# Fitting a two-helix minibinder to a KilA-N domain

The chemical problem at this site was how to cover a broad patch of aliphatic and aromatic side chains while accommodating the lysines, arginines and glutamates around it. The target was a KilA-N domain-containing protein from Enterobacterales, possibly a single domain of it, and the binder had 68 residues. All structures and binding effects here were computed, and none has been tested experimentally.

Target sequence: MANHVMGYGAPKNHSHLAIEGIFVRRDAAGRFCLNDFQRAAGGEERHNPNRWLRSEMAAQLITELTPDMAFAPVDVVRGGINPGTYACKELVYAYAMWISAAFNLKVIRTFDAVQNTMTTLTSDRIQAGVDLSPGLDTT

Starting binder: MSDDEEKLFEKVRAFFIKQMEELDDYMKEGPESGEPSPELRREAKEDKRFIKFMMKFLEAIYKEEKEQ

Here is the predicted structure of the unmutated complex.
């Protein structure tokens, strides 16, 4: 796809991203094309975003996100210059976890490790009387 | 919004990166007792590439939102 020019159809705050040799397309709302993440993961048909969108998990996430969004969390574009499934960042993360168990596991373990670190830092702050996050204490 | 929220995001991001680096180092130490098959090595390499891609995406989005 040699003609994915950043200026074509892109509003001012939604430039396309070039990451590790993959262009990640964005729509006017700033949503990200899931098909580009599918390509980044190896381009396997079993990872087609439409398969993920039919899952109950995806439907529930969209329902939870919809009240918080100024735009629909996902938009499926079936024609025109840039067909594809365009999703907000939260749905991108969920899709990536669905296609990659390795990434999913890393996210889970990072969350767990951050929780343990936050517990340790809080304990150290109480013990030493030192504020590692000065702004948090002003509340 | 707040200086506090920015500091929290920076700490979380730094910790996430550190965990990925420590896990990568741990995997190097693990193979001394047995070599993974060529298929397992290829799968691990592909997984690492996609995880790296996702890490860079997260960083790009964080920087974009910080500048807003």
């Amino acid at each position: 796809m040699a003609n994915h020019v950043m200026g074509y159809g892109a509003p001012k705050n939604h430039s396309h991203l070039a990451i590790e040799g993959i262009f990640v397309r964005r729509d006017a709302a700033g949503r990200f094309c899931l098909n580009d993440f599918q390509r980044a993961a190896g381009g396997e048909e079993r990872h087609n975003p439409n398969r993920w969108l039919r899952s109950e998990m995806a439907a529930q996430l969209i329902t939870e996100l919809t009240p918080d969004m100024a735009f629909a969390p996902v938009d499926v574009v079936r024609g025109g210059i840039n067909p594809g499934t365009y999703a907000c960042k939260e749905l991108v993360y969920a899709y990536a976890m669905w296609i990659s168990a390795a990434f999913n596991l890393k996210v889970i373990r990072t969350f767990d490790a951050v929780q343990n670190t936050m517990t340790t830092l809080t304990s150290d702050r109480i013990q030493a009387g030192v504020d590692l996050s000065p702004g948090l204490d002003t509340t | 919004m707040s200086d506090d929220e920015e500091k929290l995001f920076e700490k979380v991001r730094a910790f996430f990166i550190k965990q990925m680096e420590e896990l990568d180092d741990y995997m190097k130490e693990g193979p001394e007792s047995g070599e993974p098959s060529p298929e397992l090595r290829r799968e691990a390499k592909e997984d690492k590439r996609f995880i790296k891609f996702m890490m860079k995406f997260l960083e790009a989005i964080y920087k974009e939102e910080k500048e807003q």

At each step, a script made substitutions in the parent sequence, meaning the best design so far. Substitutions always refer to the binder.

## The aromatic face of helix 2

Step 1 was F15Q+K56M+F57Q. Phe15, in helix 1, lay against target Ala113. In helix 2, Lys56 formed a salt bridge with target Glu20, and Phe57 sat among target Leu17, Ile19, Phe32, Phe37, Val92 and Tyr93. The variant came out far behind in the prediction, with no reliable binding mode. A polar amide probably suited that oily pocket poorly, although the three changes could not be separated.

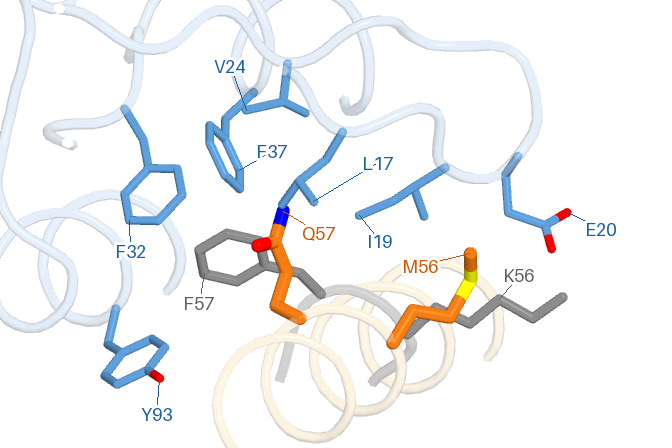
F57Q and K56M on the parent's pose, with old side chains gray, new ones orange and target residues, including Ile19, Glu20 and Phe37, blue. Dashes in these pictures mark polar contacts in a single prediction; the text goes by what most predictions agree on, which may be fewer bonds.

Step 2, M20I+F50R+F53V, changed Met20, which touched target Lys106, and two more rings. Phe50 contacted target Ala40, Ala96, Ile99 and Phe103, among others, while Phe53 covered target Ile19, Ile22 and Phe37. This also fell far behind in the prediction and could not be placed with confidence. Burying a charge and shrinking a neighboring ring were both plausible causes.

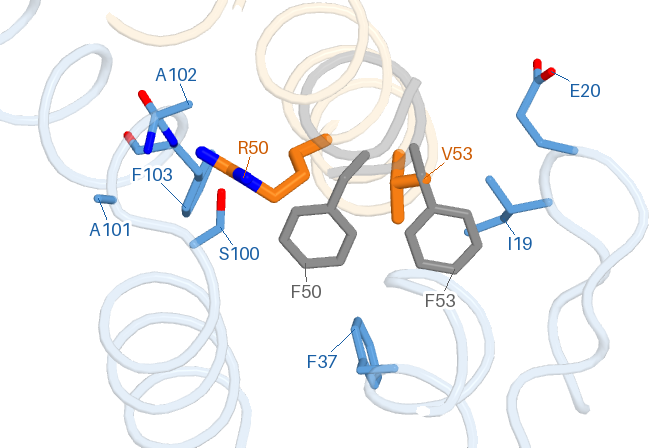
F50R and F53V on the parent's pose, near target Ile19, Phe37 and Phe103.

Step 3 made F57L alone, in the pocket lined by target Leu17, Phe32 and Tyr93. The prediction put it far behind, without a dependable pose. Leucine is hydrophobic too, so the pocket apparently needed the size or flat shape of the ring.

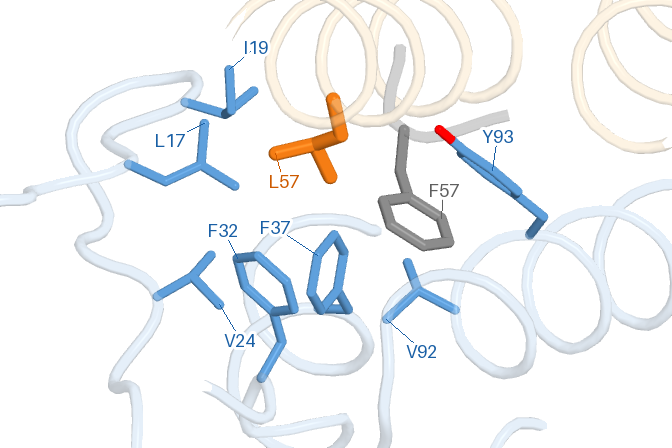
F57L among target Leu17, Phe32, Phe37 and Tyr93.

Step 4 combined F15N+E29Q+I61V. Phe15 rested on target Ala113, Glu29 in the loop had no persistent partner, and Ile61 touched target Phe32. This variant came out ahead in the prediction and became the parent sequence. Asn15 hydrogen-bonded to target Thr110, Val61 kept the Phe32 contact, and Gln29 remained free. The binder's Gln19 also gained hydrogen bonds to target Thr110 and the backbone of Lys106. Better polar pairing may have helped, but no substitution could be credited alone.

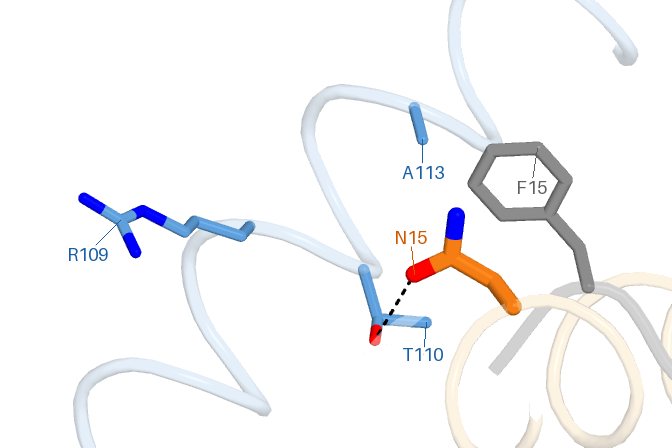
F15N near target Arg109, Thr110 and Ala113, with the old binder overlaid on the new pose.

Step 5, F53L+F57L+L58F, changed the rings facing target Ile19 and Phe37, along with Leu58, which leaned on target Tyr93. It landed far behind in the prediction, with no credible pose. F57L had done as much alone, and a new ring next door evidently did not compensate.

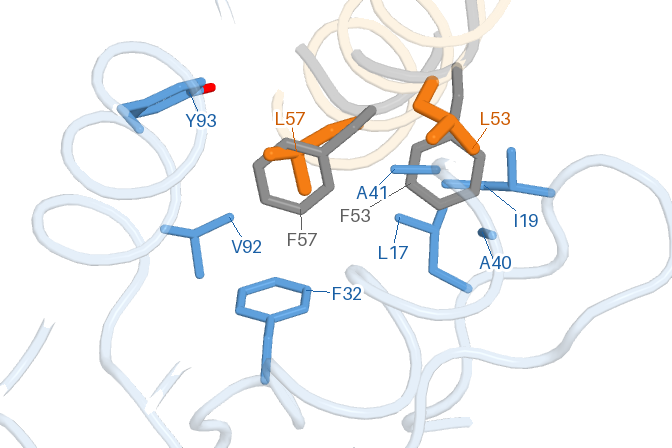
F57L and F53L near target Leu17, Ile19, Ala40 and Tyr93.

Step 6 was D47L+F53W+F57L, altering the same two rings and Asp47, a helix 2 residue against target Ala102. Again the prediction left the variant far behind and its placement uncertain. With F57L present, little could be learned about the other two substitutions.

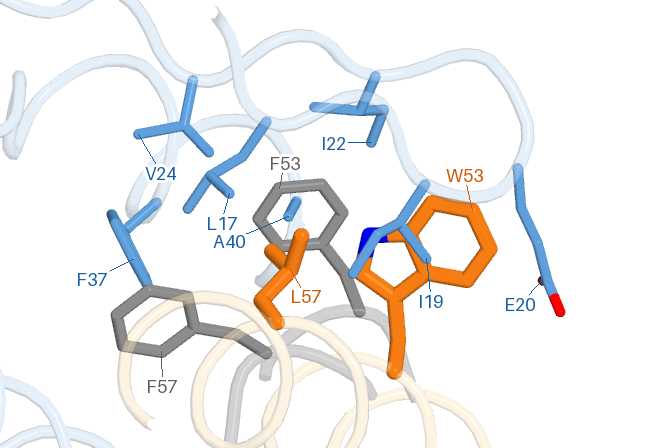
F57L and F53W near target Ile19, Ile22 and Phe37.

## The middle of helix 2

Step 7 made D47A by itself, removing the carboxylate beside target Ala102. It came out ahead in the prediction and was carried forward. Ala47 packed against target Phe103, and the binder shifted. In helix 1, Val12 moved from target Thr110 to Tyr93 and Met97, Glu5 paired with target Lys89, and Asn15 lost its Thr110 hydrogen bond. An acid is costly to strip of water against a nonpolar surface, so a small, helix-friendly methyl group probably allowed a better fit.

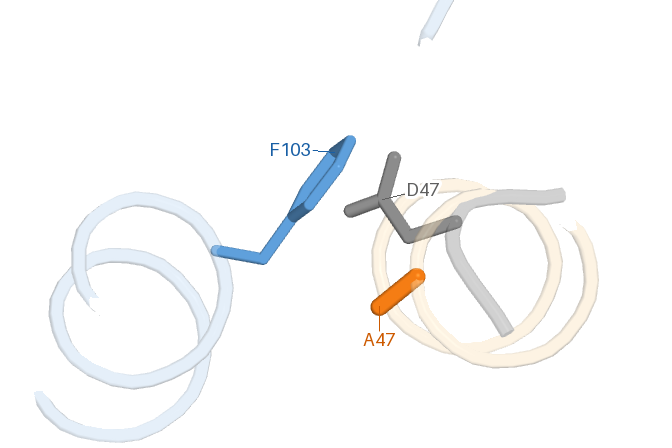
D47A beside target Phe103, with the old binder overlaid on the new pose.

Step 8, F57K, replaced the ring still enclosed by target Leu17, Phe37 and their neighbors. The variant trailed far behind in the prediction, and no convincing complex emerged. Lysine lacked the ring's shape and presumably brought an unpaired charge into the pocket.

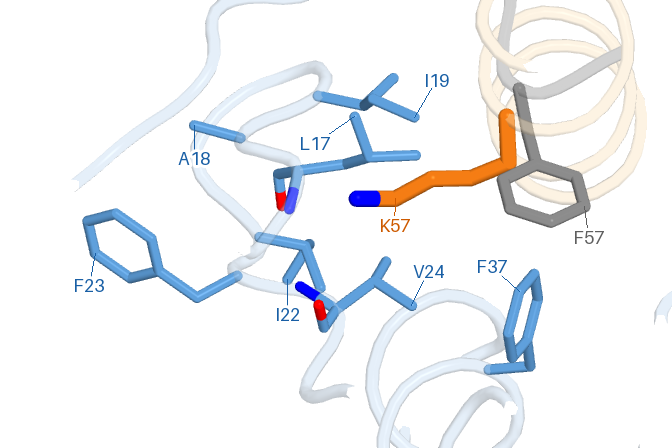
F57K on the parent's pose, near target Leu17, Ile19 and Phe37.

## Helix 1 and the loop

Step 9 was Y26R, late in helix 1, where the tyrosine lay across target Val107 and Ile108. It came out about level in the prediction, so the parent sequence stayed. Arginine retained only the Ile108 contact, its methylene chain perhaps supplying enough nonpolar surface.

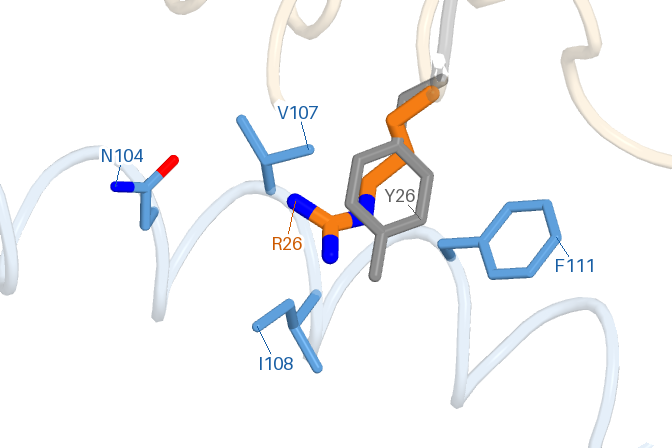
Y26R near target Asn104, Val107, Ile108 and Phe111.

Step 10, Q29L, changed a loop glutamine with no lasting target contact. The prediction was essentially unchanged, and the substitution was dropped. Leu29 reached target Phe111, but the binder shifted and its Phe50 left target Phe103. The gain and loss may have cancelled.

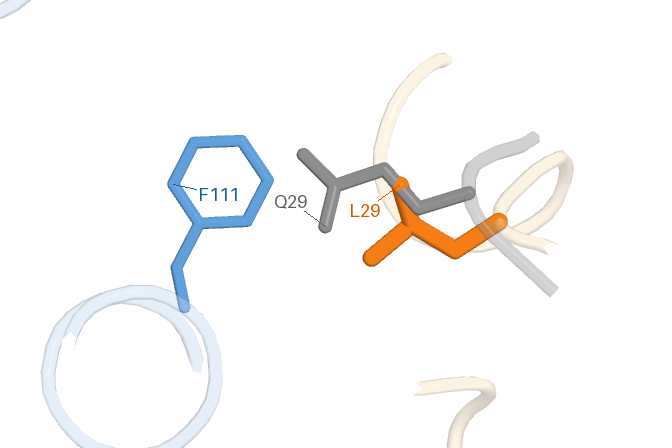
Q29L beside target Phe111, with the old binder overlaid on the new pose.

Step 11 introduced N15Y+Q19E+P36E. By now Asn15 touched target Met97 and Gln19 hydrogen-bonded to target Ser100, while Pro36 in the loop had no regular partner. This combination came out far behind in the prediction. None of the new side chains held a contact, the pose moved, and the binder's Val12 and Phe16 lost target Tyr93 and Ala96, respectively. Glutamate cannot donate a hydrogen bond as glutamine does, which offered one possible explanation.

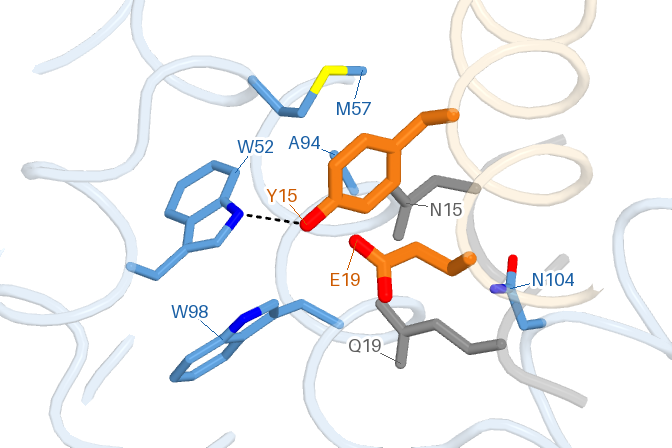
Q19E and N15Y with target Trp52, Met57, Trp98 and Asn104, the old binder overlaid on the new pose.

## The margins of both helices

Step 12 was L8V+E43N+K56R. Leu8, in helix 1, touched target Tyr93, and Lys56 paired with target Glu20. Glu43, early in helix 2, formed salt bridges with target Arg46 and Lys106 but sat near target Glu44. The variant tied with the parent sequence in the prediction and was not kept. Val8 and Arg56 preserved the old contacts, and Asn43 hydrogen-bonded to target Thr110. The binder's Glu46 took up a salt bridge with target Lys106, possibly offsetting those lost.

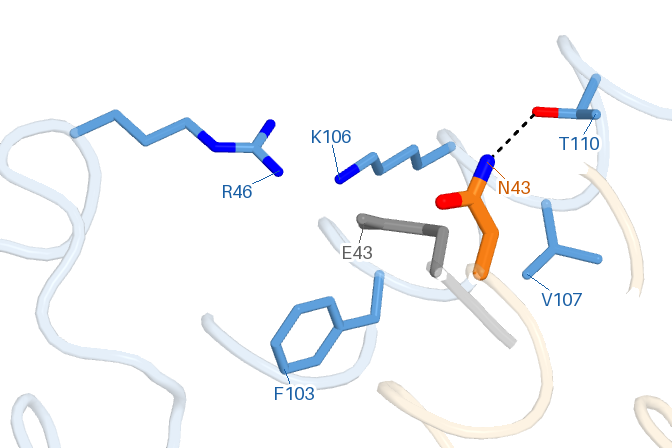
E43N among target Arg46, Lys106 and Thr110.

Step 13, F9M+K18R+L23A, lay entirely in helix 1. Phe9 and Lys18 had no stable target contacts, and Leu23 only brushed target Asn104 and Val107. The prediction placed it behind. Met9 grazed target Tyr93, Arg18 stayed free, and Ala23 skimmed target Phe103 and Asn104. The binder's Glu46 and Phe50 both lost target Phe103. Altered packing between the binder's helices might have been responsible, but the contacts did not settle the cause.

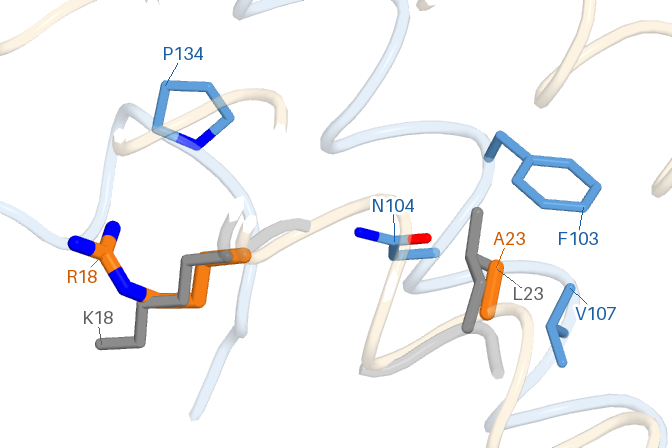
L23A and K18R with target Phe103, Asn104 and Val107.

Step 14 brought E46K+F57W+E64L to helix 2. Glu46 lay on target Phe103, Phe57 filled its pocket, and Glu64 formed a salt bridge with target Arg26. It finished far behind in the prediction, lacking a trustworthy pose. Tryptophan may have been too bulky, although removing two acids near basic target residues could also have contributed.

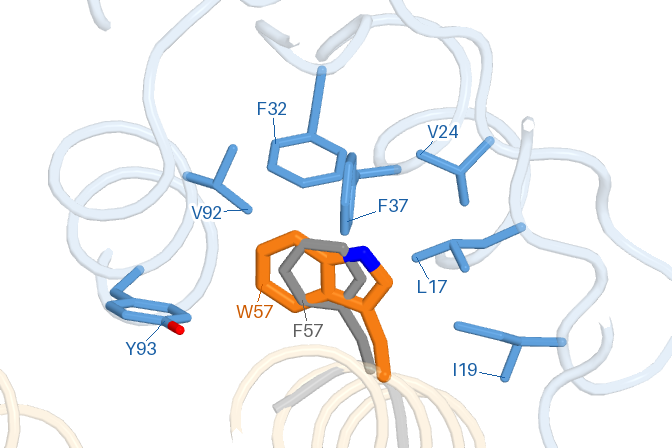
F57W on the parent's pose, among target Leu17, Phe32, Phe37 and Tyr93.

Step 15 was S37A+E43D+L58V. Ser37, in the loop, grazed target Thr110, Glu43 lay among target Arg46, Lys106 and Glu44, and Leu58 touched target Tyr93. The variant came out ahead in the prediction and became the parent sequence. Ala37 met target Val114, and Val58 kept Tyr93. Asp43 retained the salt bridge to target Lys106, hydrogen-bonded to Thr110 and no longer crowded Glu44. The binder's Glu46 also paired with Lys106. A shorter acid plausibly fitted these charges better, but the gain belonged to the whole set.

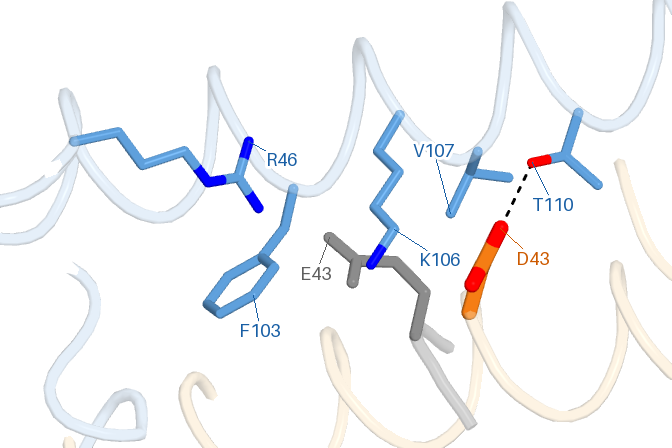
E43D among target Arg46, Lys106, Val107 and Thr110.

## Along the target helices

Step 16 combined N15Y+P36E+L40F. Asn15 touched target Met97, Pro36 was unengaged, and Leu40, early in helix 2, rested on target Thr110 and Phe111. It came out neither ahead nor behind in the prediction and was set aside. Tyr15 and Phe40 kept the same partners, and Glu36 brushed target Val114 and Thr117, while the binder's Gln19 lost its bond to target Ser100. There seemed to be room for larger side chains, but no net benefit.

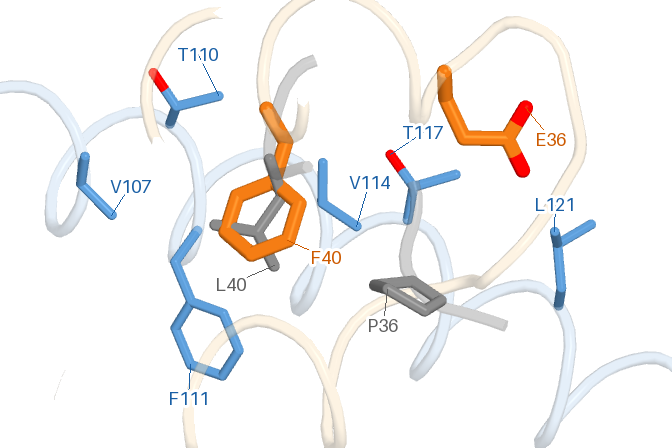
L40F and P36E near target Thr110, Phe111, Val114 and Thr117.

Step 17, Q19E+L40F+I51V, changed the glutamine bonded to target Ser100, the leucine on target Phe111, and Ile51 in helix 2, which lightly touched Ser100. The prediction put it far behind. Val51 packed on target Ala102, Phe103 and Lys106, but Glu19 only grazed Lys106 and Phe40 lost contact. As the pose shifted, the binder's Glu5, Leu8 and Val12 let go of target Lys89 and Tyr93. Since L40F had been tolerated in step 16, Q19E was the likelier cause, though I51V could not be excluded.

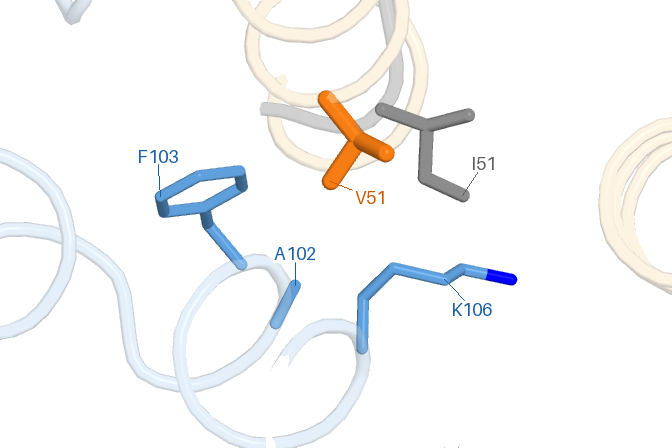
I51V near target Ala102, Phe103 and Lys106, with the old binder overlaid on the new pose.

Step 18 was N15Y+Y26R+K56S. Asn15 touched target Met97, Tyr26 covered target Val107, Ile108 and Phe111, and Lys56 paired with target Glu20. The variant ran about even in the prediction, leaving the parent sequence in place. Tyr15 stayed on Met97, the new arginine hydrogen-bonded to target Asn104, and Ser56 hydrogen-bonded to Glu20. The salt bridge at position 56 thus appeared replaceable.

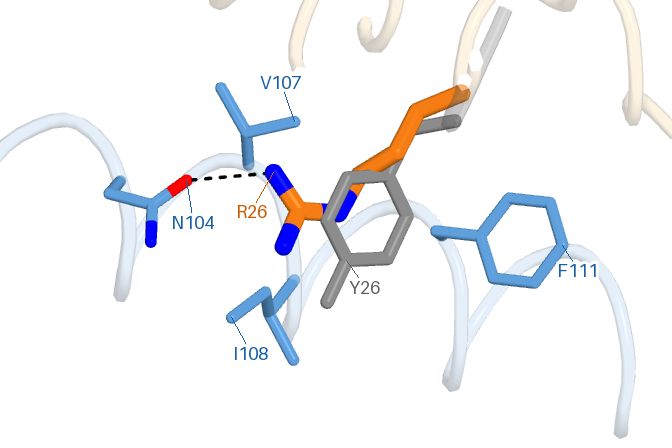
Y26R beside target Asn104, Val107, Ile108 and Phe111.

Step 19 made N15Y+Q19E+L40F, at residues facing target Met97, Ser100 and Phe111, respectively. It fell far behind in the prediction. Tyr15 ended up grazing target Arg109 and Thr110, Glu19 lay against target Lys106, and Phe40 lost contact. Helix 1 again left target Lys89 and Tyr93. The other two substitutions had been tolerated together in step 16, which pointed to Q19E, though it was never tried alone. That step had also lost the Ser100 bond, so the added charge probably mattered more than the missing hydrogen bond.

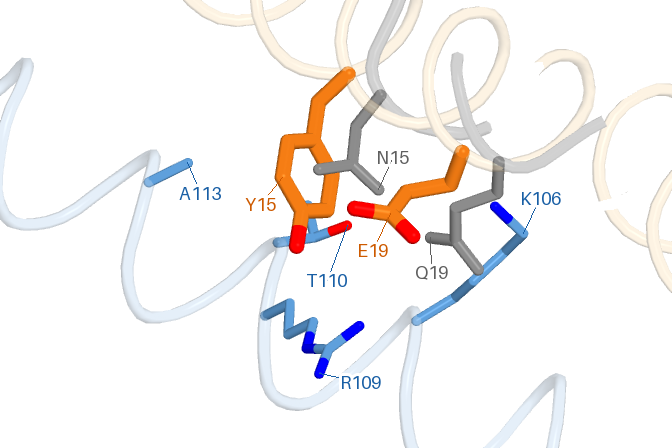
Q19E and N15Y near target Lys106, Arg109 and Thr110, with the old binder overlaid on the new pose.

## The whole interface

The best design was the one from step 15, carrying F15N+E29Q+I61V, D47A and S37A+E43D+L58V. It came out far ahead of the starting binder in the prediction, with a confidently modeled interface.

Final binder: MSDDEEKLFEKVRANFIKQMEELDDYMKQGPESGEPAPELRRDAKEAKRFIKFMMKFVEAVYKEEKEQ

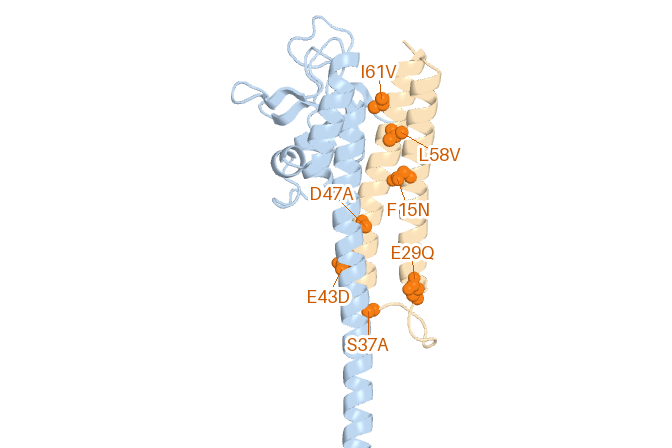
The final complex, with the target pale blue, the binder pale orange and side chains that differ from the start as orange spheres.

The predictions favored a hydrophobic core on helix 2, built from Phe50, Phe53, Met54 and Phe57. The evidence was clearest for Phe57, in the pocket formed by target Leu17, Ile19, Phe32, Phe37, Val92 and Tyr93, where leucine or lysine alone cost the binder its modeled pose. Phe50 and Phe53 were only changed in combinations, so their importance was less certain. Beside this core, alanine was preferred to aspartate at position 47, facing target Phe103.

Around the core, the favored design placed Leu8 and Val12 on target Tyr93, a neutral Gln19 by target Ser100, and Leu40 on target Phe111. Its acids met the target's bases: binder Glu5 and Glu65 with Lys89, Asp43 and Glu46 with Lys106, and Glu64 with Arg26. Binder positions 15, 26, 29 and 56 tolerated varied side chains. The predictions argued against replacing Phe57, putting an acid back at position 47 and, less directly, introducing glutamate at position 19.